Our target was an anaerobic benzoate catabolism transcriptional regulator from Bacteroidota, possibly just one domain of it. The site was a largely helical surface, rich in arginine, together with its neighbouring loops.

Here is the target: MNDILYRIGRRIVQIRTERGISQQDLAARCNFEKSNMSRIEYGRTNMTLVTLLTISRALGVKLRDLVDVE

And here is the antibody Fv we started from: VH: QVQLQQSGPRLVRPSQTLSLTCAISGDSISKPLSYWSWIRQSPSRGLEWLGRTYWDGEWNNDYAVSVKSRITVNPDTSRNQFTLQLNSVTPEDTALYYCARVQEIFKGRGLEKSFYWGQGTLVTVSS VL: QSALTQPASVSGSPGQSITISCTGTSSDIGDLSPVNWYQQHPDKAPKVLLYEDSKRPSGVSSRFSGSKSGNTASLTISGLQAEDQADYHCSSRTDDGLVVFGGGTKLTVL

Folding the sequences together gives this model.
């Protein structure tokens, strides 16, 4: 498994749950299918930087807040 | 310290519903990045993951294909516990049942996992 | 039948290294399916030795190491000790997000 993709996905989950945003709600904000959001959150897809930027804006955070993981 | 304490009957008759409870102390069942599972073990089939419940802004469930028509895993936030219900049991459901937690924790930029197990409950399905 | 295949038993002498394999289909244990390894002594709950193929939780000896190549994961125990005699299980998270286990391996320390 690619650890960076998984860790970014888990950071997304951390941030959205702290803000009371469900996976379905975040997917809707990004205009993603729920299944695509699930794959992102479990690190099962290699998403683009544009996709990450879209997610960060939907969450009200900076892109760096999503990718600052080891 | 987080602890998982199991309770429930040890003998269930065929065709009835098997019900077990896992009580949680030391943390909340609603903690994000925590996954609350039921796992069973028998000599004939070894370890089997049955399903889980978890909170990620809404309650979610995942169930093993082999039991999904008969299983329900419910959180109970007011009692800080979760339950297993397995309907229409047969002697093949005789097993040692465990509840378990997987928790993901960010330590700064690093993601770590912690694992917790209940003590196990041997359930016999027999007439 | 178990979704993942492990040898039924392995044995080794104190001080030796042994390896236990865990194999399945690409949907059950492929590249993006993280593997856990568990040690289980008699009458005890399983204890996680490794997760995400090769990571050790706090308190697990560095004598336990893991790898995965293709659809086969491996647990290696180096410097075998008498207390390593136990059952060993593997699990993986499948493409569908479910969990499957191997059939288990009984390790005997001679």
């Amino acid at each position: 498994m690619n650890d960076i993709l998984y860790r970014i996905g888990r950071r997304i989950v951390q941030i959205r749950t702290e803000r009371g945003i469900s996976q379905q709600d975040l997917a809707a904000r990004c205009n993603f299918e729920k299944s695509n959001m699930s794959r992102i959150e479990y690190g099962r897809t290699n998403m683009t930087l544009v996709t990450l930027l879209t997610i960060s804006r939907a969450l009200g955070v900076k892109l760096r807040d999503l990718v600052d993981v080891e | 310290q987080v602890q998982l304490q199991q309770s429930g009957p040890r003998l269930v008759r065929p065709s009835q519903t098997l019900s077990l409870t896992c009580a949680i102390s030391g943390d909340s069942i609603s903690k994000p990045l925590s996954y609350w599972s039921w796992i069973r073990q028998s000599p004939s089939r070894g370890l089997e993951w049955l399903g889980r419940t978890y909170w990620d802004g809404e309650w979610n469930n995942d169930y093993a294909v082999s039991v999904k028509s008969r299983i329900t895993v419910n959180p109970d936030t007011s009692r800080n516990q979760f339950t297993l219900q397995l309907n229409s049991v047969t002697p093949e459901d005789t097993a040692l049942y465990y509840c378990a937690r997987v928790q993901e924790i960010f330590k700064g930029r690093g993601l770590e996992k912690s694992f917790y197990w209940g003590q196990g409950t041997l359930v016999t399905v027999s007439s | 039948q178990s979704a993942l295949t492990q040898p039924a038993s392995v044995s080794g002498s104190p001080g030796q290294s042994i390896t236990i394999s865990c194999t399945g289909t690409s949907s059950d244990i492929g590249d993006l399916s993280p593997v856990n390894w568990y040690q289980q002594h008699p009458d005890k709950a399983p204890k996680v030795l490794l997760y995400e193929d090769s990571k050790r939780p706090s308190g697990v000896s560095s004598r336990f190491s893991g790898s995965k190549s293709g659809n086969t994961a491996s647990l290696t125990i180096s410097g075998l000790q008498a207390e390593d005699q136990a059952d060993y299980h593997c699990s993986s998270r499948t493409d569908d997000g479910l969990v499957v286990f191997g059939g288990g391996t009984k390790l005997t320390v001679l």

Every structure and outcome I describe was computed, so take them as plausible predictions that nobody measured. Numbering runs sequentially along each chain. Binder residues carry a VH or VL label, and unlabelled residues belong to the target.

At the start, CDR-H3 lay across Tyr6, Arg10, Arg11 and Gln14 and reached the target's C-terminal tail. CDR-H1 and CDR-H2 met the stretch from Val13 to Ser22, while VL touched Tyr6, Tyr42 and Arg44. Each variant was compared with the best design so far, which I will call the working design.

## Variant 1: VH 56 and VL 55

Looking at VH Asp56 to Thr with VL Lys55 to Glu, the predicted binding verdict was unfavorable. VH Asp56 had formed a salt bridge with Arg16, which neutral threonine cannot do. VL Lys55 had sat near Arg7, so reversing its charge could in principle have relieved a repulsion. But the variant could not be placed reliably on the target, and the two effects could not be separated.

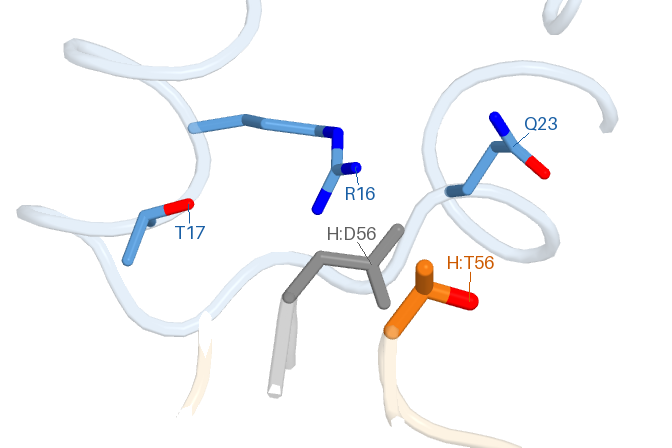
VH Asp56 to Thr near Arg16, Thr17 and Gln23, with the old side chain gray, the new one orange and target residues blue. These views use one predicted model apiece and draw its polar contacts as dashes; a bond that most other predictions lack is treated as absent in the text.

## Variant 2: VH 106 and VH 111

With VH Phe106 to Gln and VH Leu111 to Lys, recognition of the target was expected to deteriorate. The phenylalanine had rested against Arg10, Arg11, Gln14 and Val69, and the leucine against Tyr6 and Arg10. No trustworthy arrangement emerged for the variant. My inference is that the pair gave up nonpolar packing while bringing positive charge to an already positive helix.

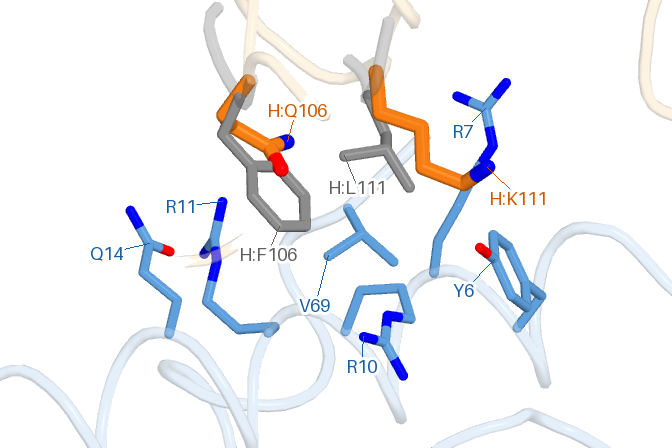
VH Phe106 to Gln and VH Leu111 to Lys, overlaid on the earlier pose, with Tyr6, Arg7, Arg10, Arg11, Gln14 and Val69.

## Variant 3: VH 56

The modelled interaction between the target and the VH Asp56 to Tyr variant suffered. Here the substitution stood alone, replacing the small acidic partner of Arg16 with a bulky neutral ring. Lost charge and added size were both plausible causes, though the complex was too uncertain to show where the ring went.

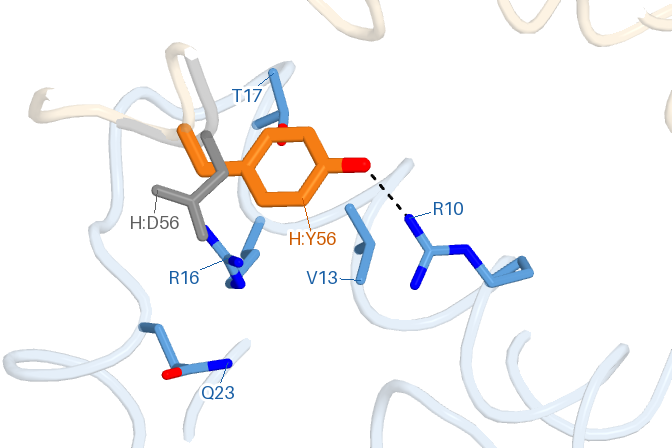
VH Asp56 to Tyr among Arg10, Val13, Arg16, Thr17 and Gln23.

## Variant 4: VH 33 and VL 52

VH Leu33 to Trp with VL Glu52 to Phe, compared with the working design, produced looser predicted binding. The leucine had fitted against Val13 and Gln14, and the glutamate had touched Tyr6, close to the similarly charged Asp3. Larger rings may have been hard to accommodate, but without a dependable pose I cannot blame either one.

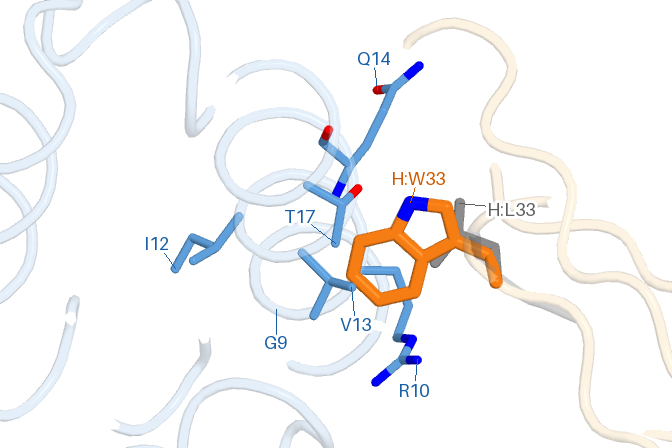
VH Leu33 to Trp, overlaid on the earlier pose, near Arg10, Val13, Gln14 and Thr17.

## Variant 5: VH 110

It seemed that VH Gly110 to Ser left predicted affinity far higher, and this became the working design. Both residues only grazed Glu70, so direct contact did not explain the gain. Elsewhere, VH Asp56 picked up Ser22 and a hydrogen bond to the Gln23 backbone, and VH Leu33 traded Val13 for Thr17. VH Pro32 lost Thr17, and VH Tyr35 its bond to Arg10. Serine is less flexible than glycine, so it perhaps steadied CDR-H3 and changed how the antibody sat.

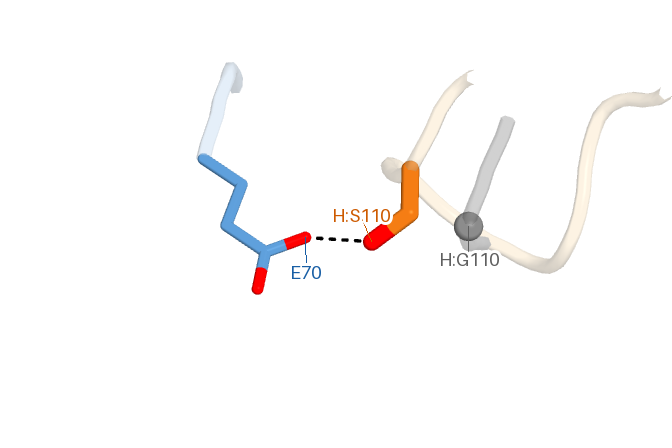
VH Gly110 to Ser beside Glu70, with the old binder overlaid on the new pose.

## Variant 6: VH 106 and VL 97

For VH Phe106 to Trp with VL Gly97 to Asp, the computed verdict was favorable, and both were carried forward. The phenylalanine had by now been lying on Arg10, Val13 and Gln14. Tryptophan covered Arg10, Arg11, Gln14 and Val69, offering the sort of broad aromatic face that suits arginine. VL Asp97 formed a salt bridge with Arg44, where glycine had made no lasting contact, and CDR-H1 regained packing along the helix. Either substitution, or both, could have been responsible.

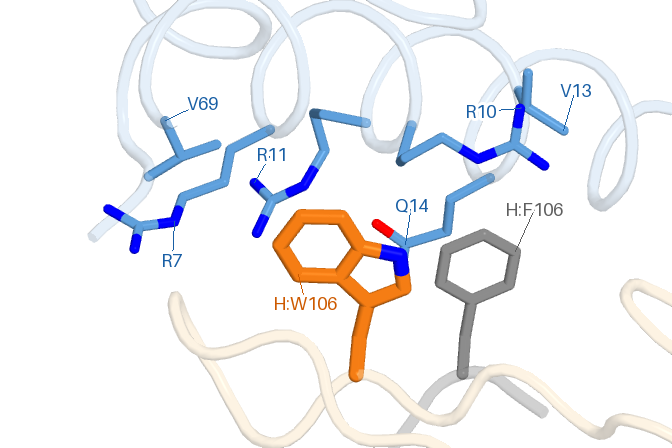
VH Phe106 to Trp with Arg7, Arg10, Arg11, Val13, Gln14 and Val69.

## Variant 7: VL 34

The predicted interaction with the VL Pro34 to Gln variant was essentially unaffected. Proline had leaned on Met1, whereas glutamine leaned on Tyr6, and the VL Asp31 backbone gained a hydrogen bond to Asn2. With VH Asp56 slipping off Ser22, it looked like an even exchange. The working design kept its proline.

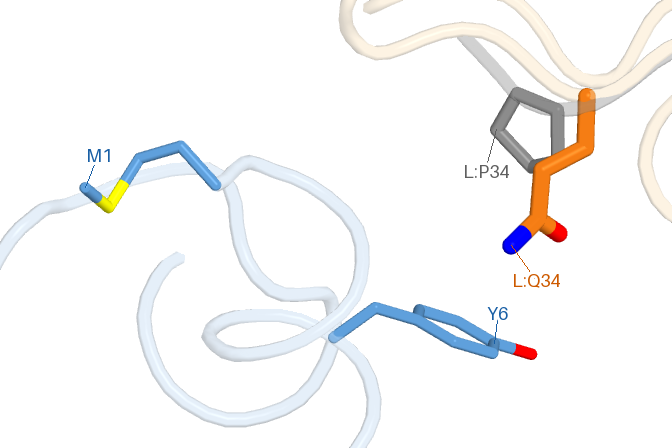
VL Pro34 to Gln beside Met1 and Tyr6.

## Variant 8: VL 33

VL Ser33 to Glu produced modelled binding about equivalent to that of the working design, and was not kept. Serine had had no steady partner, and glutamate made a salt bridge with Arg44. Why no benefit? That arginine already had an acidic partner in VL Asp97, so another may have added too little to repay the cost of shedding water.

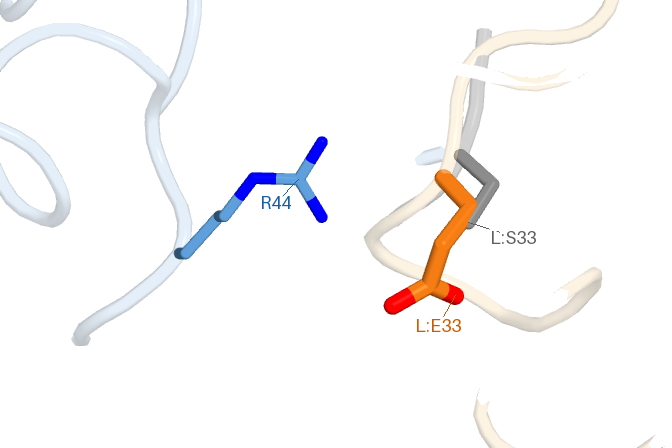
VL Ser33 to Glu beside Arg44.

## Variant 9: VH 56

VH Asp56 to Tyr, tried on the current working design, left expected affinity far lower. By this point the aspartate had been pairing with Arg16, touching Ser22 and hydrogen bonding to the Gln23 backbone. With tyrosine, the antibody again found no convincing placement. A short carboxylate presumably served that corner in a way the ring could not.

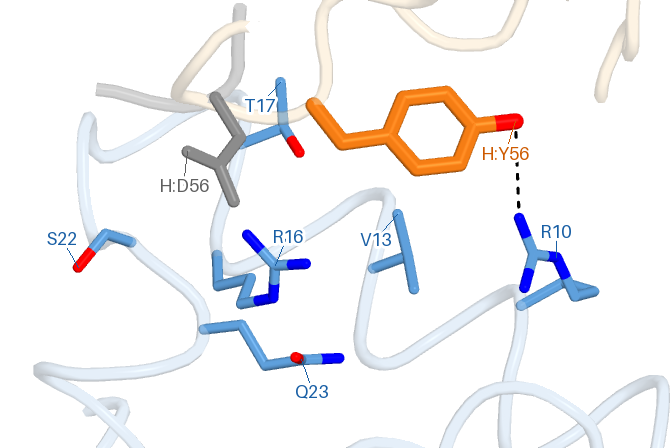
VH Asp56 to Tyr with Arg10, Val13, Arg16, Thr17, Ser22 and Gln23.

## Variant 10: VH 113

It appeared that VH Lys113 to Val lowered the predicted affinity. Lysine had reached out from CDR-H3 to hydrogen bond with Tyr6, while valine made no consistent contact. A short, branched hydrocarbon has neither the reach nor the polar tip for that job, which probably explained the loss.

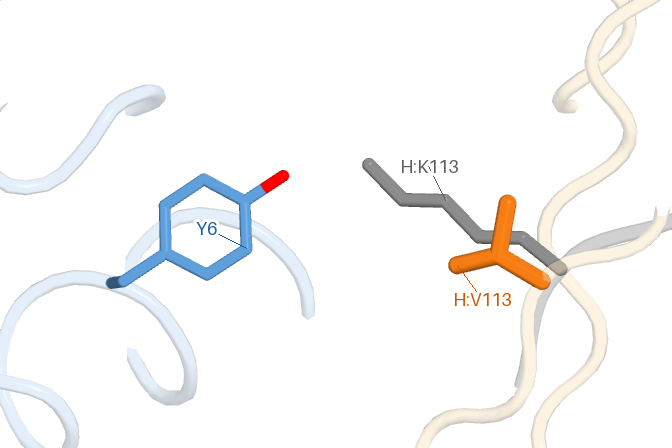
VH Lys113 to Val beside Tyr6.

## Variant 11: VL 31

Looking at VL Asp31 to Ser, the computed binding verdict was neutral, and the aspartate stayed. A hydrogen bond between this residue's backbone and that of Met1 moved to the backbone of Asn2. Since the contact ran through the main chain, the side chain apparently mattered little.

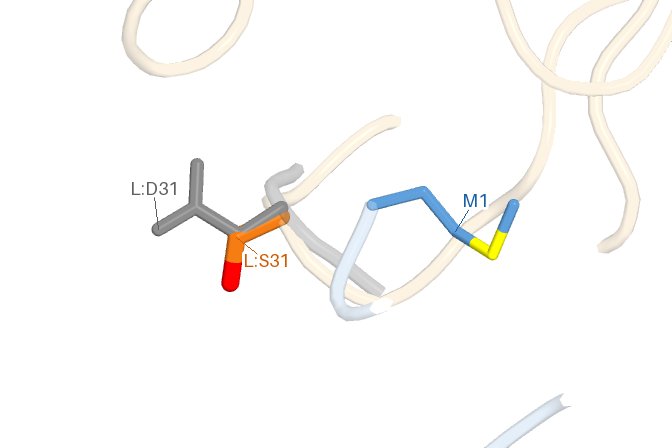
VL Asp31 to Ser beside Met1.

## Variant 12: VH 32 and VL 29

Once VH Pro32 to Gln and VL Ile29 to Asp were made, recognition was predicted to improve, and both entered the working design. Glutamine kept proline's packing against Thr17 and added a hydrogen bond to its backbone, something proline cannot donate.

VL position 29 had no stable target contact before or after, but the acids around it changed partners. VL Asp28 gained a salt bridge with Arg44 and VL Asp95 with Arg39, while VL Asp97 lost its bridge to Arg44. VL Asp29 may therefore have acted indirectly, though I cannot divide the credit between the substitutions.

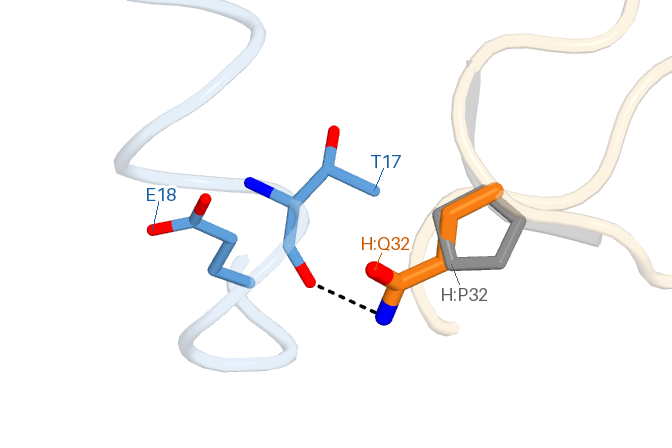
VH Pro32 to Gln beside Thr17 and Glu18.

## Variant 13: VH 56 and VL 31

With VH Asp56 to Phe and VL Asp31 to Ser, the modelled interaction suffered badly. Phenylalanine settled against Val13 and Thr17 and made a backbone hydrogen bond with Arg16, but the salt bridge and the contacts with Ser22 and Gln23 were gone. So were the newly gained VL bridges. VL position 31 merely brushed Met1 either way. Because that serine had been neutral on an earlier design, phenylalanine was the likelier cause.

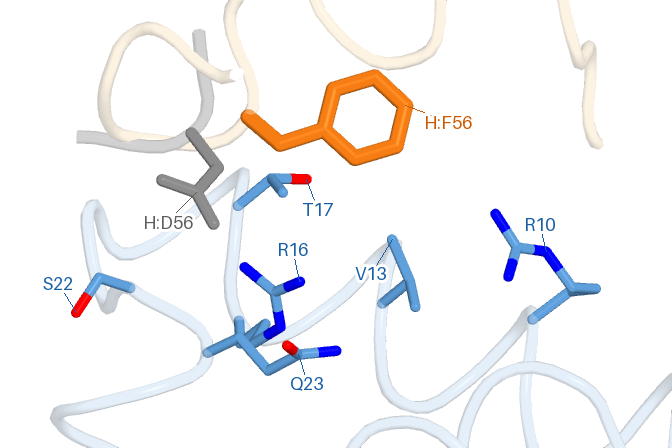
VH Asp56 to Phe with Arg10, Val13, Arg16, Thr17, Ser22 and Gln23.

## Variant 14: VL 33 and VL 34

VL Ser33 to Asp with VL Pro34 to Leu, set against the working design, produced looser computed binding. The serine's hydrogen bond to Arg44 became a salt bridge, and leucine lay against Tyr6 as proline had in this design. Those contacts did not explain the decline. It may have reflected shifts farther away, where VH Leu33 lost Thr17, VH Arg52 lost Tyr42 and VH Asp56 lost Ser22.

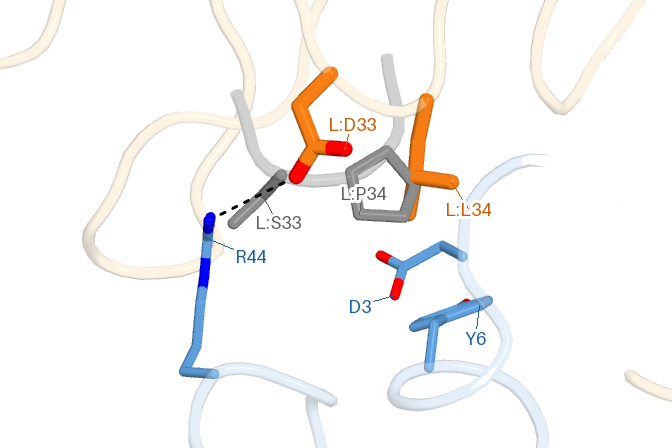
VL Ser33 to Asp and VL Pro34 to Leu with Asp3, Tyr6 and Arg44.

## Variant 15: VH 104 and VL 97

It seemed that VH Glu104 to Phe with VL Asp97 to Met left predicted affinity much lower. The glutamate's salt bridge with Arg10 gave way to simple packing. Methionine spread over Ser38, Arg39, Tyr42 and Arg44, where the aspartate had no longer held a steady contact, but the bridges from VL Asp28 to Arg44 and VL Asp95 to Arg39 disappeared. For this pair, added nonpolar contact apparently could not replace charge pairing.

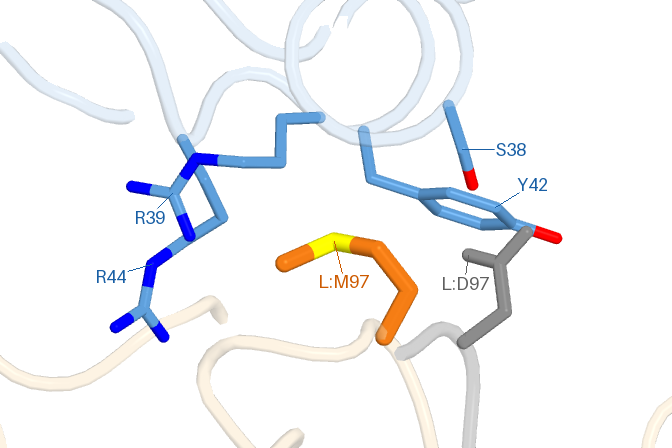
VL Asp97 to Met with Ser38, Arg39, Tyr42 and Arg44.

## Variant 16: VH 106 and VH 113

With VH Trp106 to Gln and VH Lys113 to Leu, recognition was expected to deteriorate sharply. Of the surface tryptophan had covered, glutamine retained only Gln14, and the nearby VH Gly108 backbone let go of Arg11. Leucine, like valine before it, lost the hydrogen bond to Tyr6. Both substitutions probably cost something, although the glutamine was never tested alone.

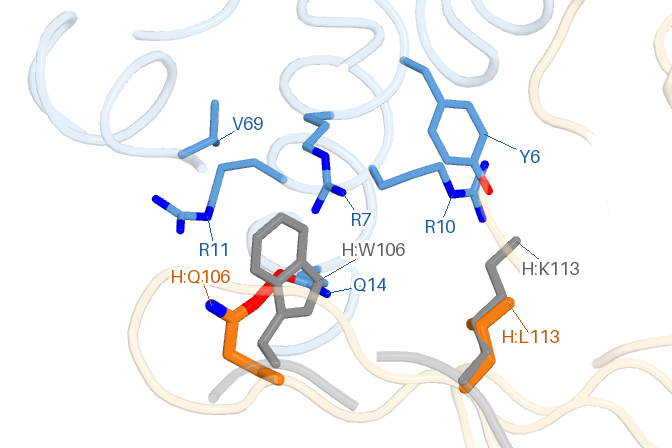
VH Trp106 to Gln and VH Lys113 to Leu with Tyr6, Arg7, Arg10, Arg11, Gln14 and Val69.

## Variant 17: VL 95

The predicted interaction between the target and the VL Asp95 to Arg variant suffered. Aspartate had bridged Arg39 and Arg44 from CDR-L3. Arginine instead put a positive charge beside Arg39, and VL Asp28 also lost its hold on Arg44. The simplest reading was that attraction had turned into repulsion.

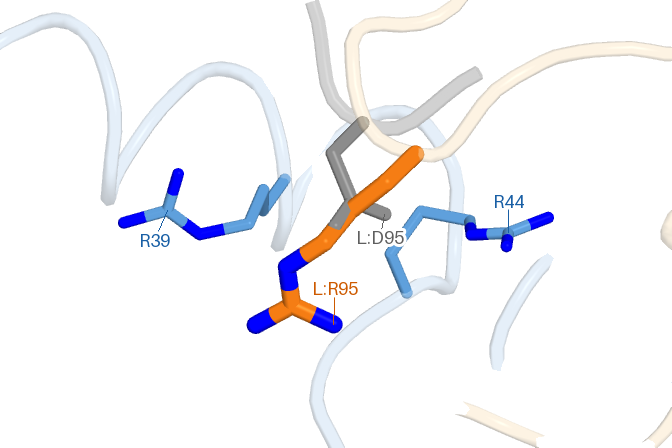
VL Asp95 to Arg beside Arg39 and Arg44.

## What the predictions favored

The best design overall was variant 12, with a confidently modelled interface and far better predicted binding than the start. It carried VH Pro32 to Gln, VH Phe106 to Trp, VH Gly110 to Ser, VL Ile29 to Asp and VL Gly97 to Asp.

Here is its sequence: VH: QVQLQQSGPRLVRPSQTLSLTCAISGDSISKQLSYWSWIRQSPSRGLEWLGRTYWDGEWNNDYAVSVKSRITVNPDTSRNQFTLQLNSVTPEDTALYYCARVQEIWKGRSLEKSFYWGQGTLVTVSS VL: QSALTQPASVSGSPGQSITISCTGTSSDDGDLSPVNWYQQHPDKAPKVLLYEDSKRPSGVSSRFSGSKSGNTASLTISGLQAEDQADYHCSSRTDDDLVVFGGGTKLTVL

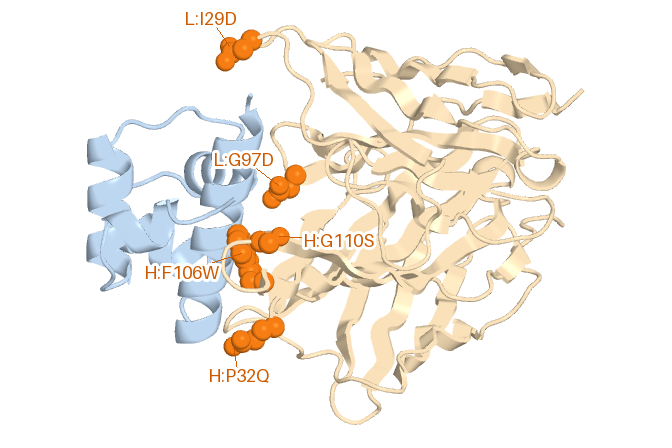
The final complex, with the target pale blue, the binder pale orange and the side chains that differ from the start as orange spheres.

So what did this target want? The predictions favored acids placed against its arginines: VH Asp56 at Arg16, VL Asp95 at Arg39 and Arg44 and, on evidence from a paired substitution, VH Glu104 at Arg10. In CDR-H3 they favored a broad aromatic at VH 106, a long hydrogen bond donor at VH 113 for Tyr6, and serine over glycine at VH 110. Glutamine at VH 32 suited Thr17, though it was never isolated. VH Arg109 held the acidic tail at Asp68 and Glu70, but was never varied.

The predictions argued against aromatic rings at VH 56, positive charge at VL 95, aliphatic side chains at VH 113 and, less directly, glutamine at VH 106. Nor did they reward another acid at VL 33, where Arg44 already had a partner.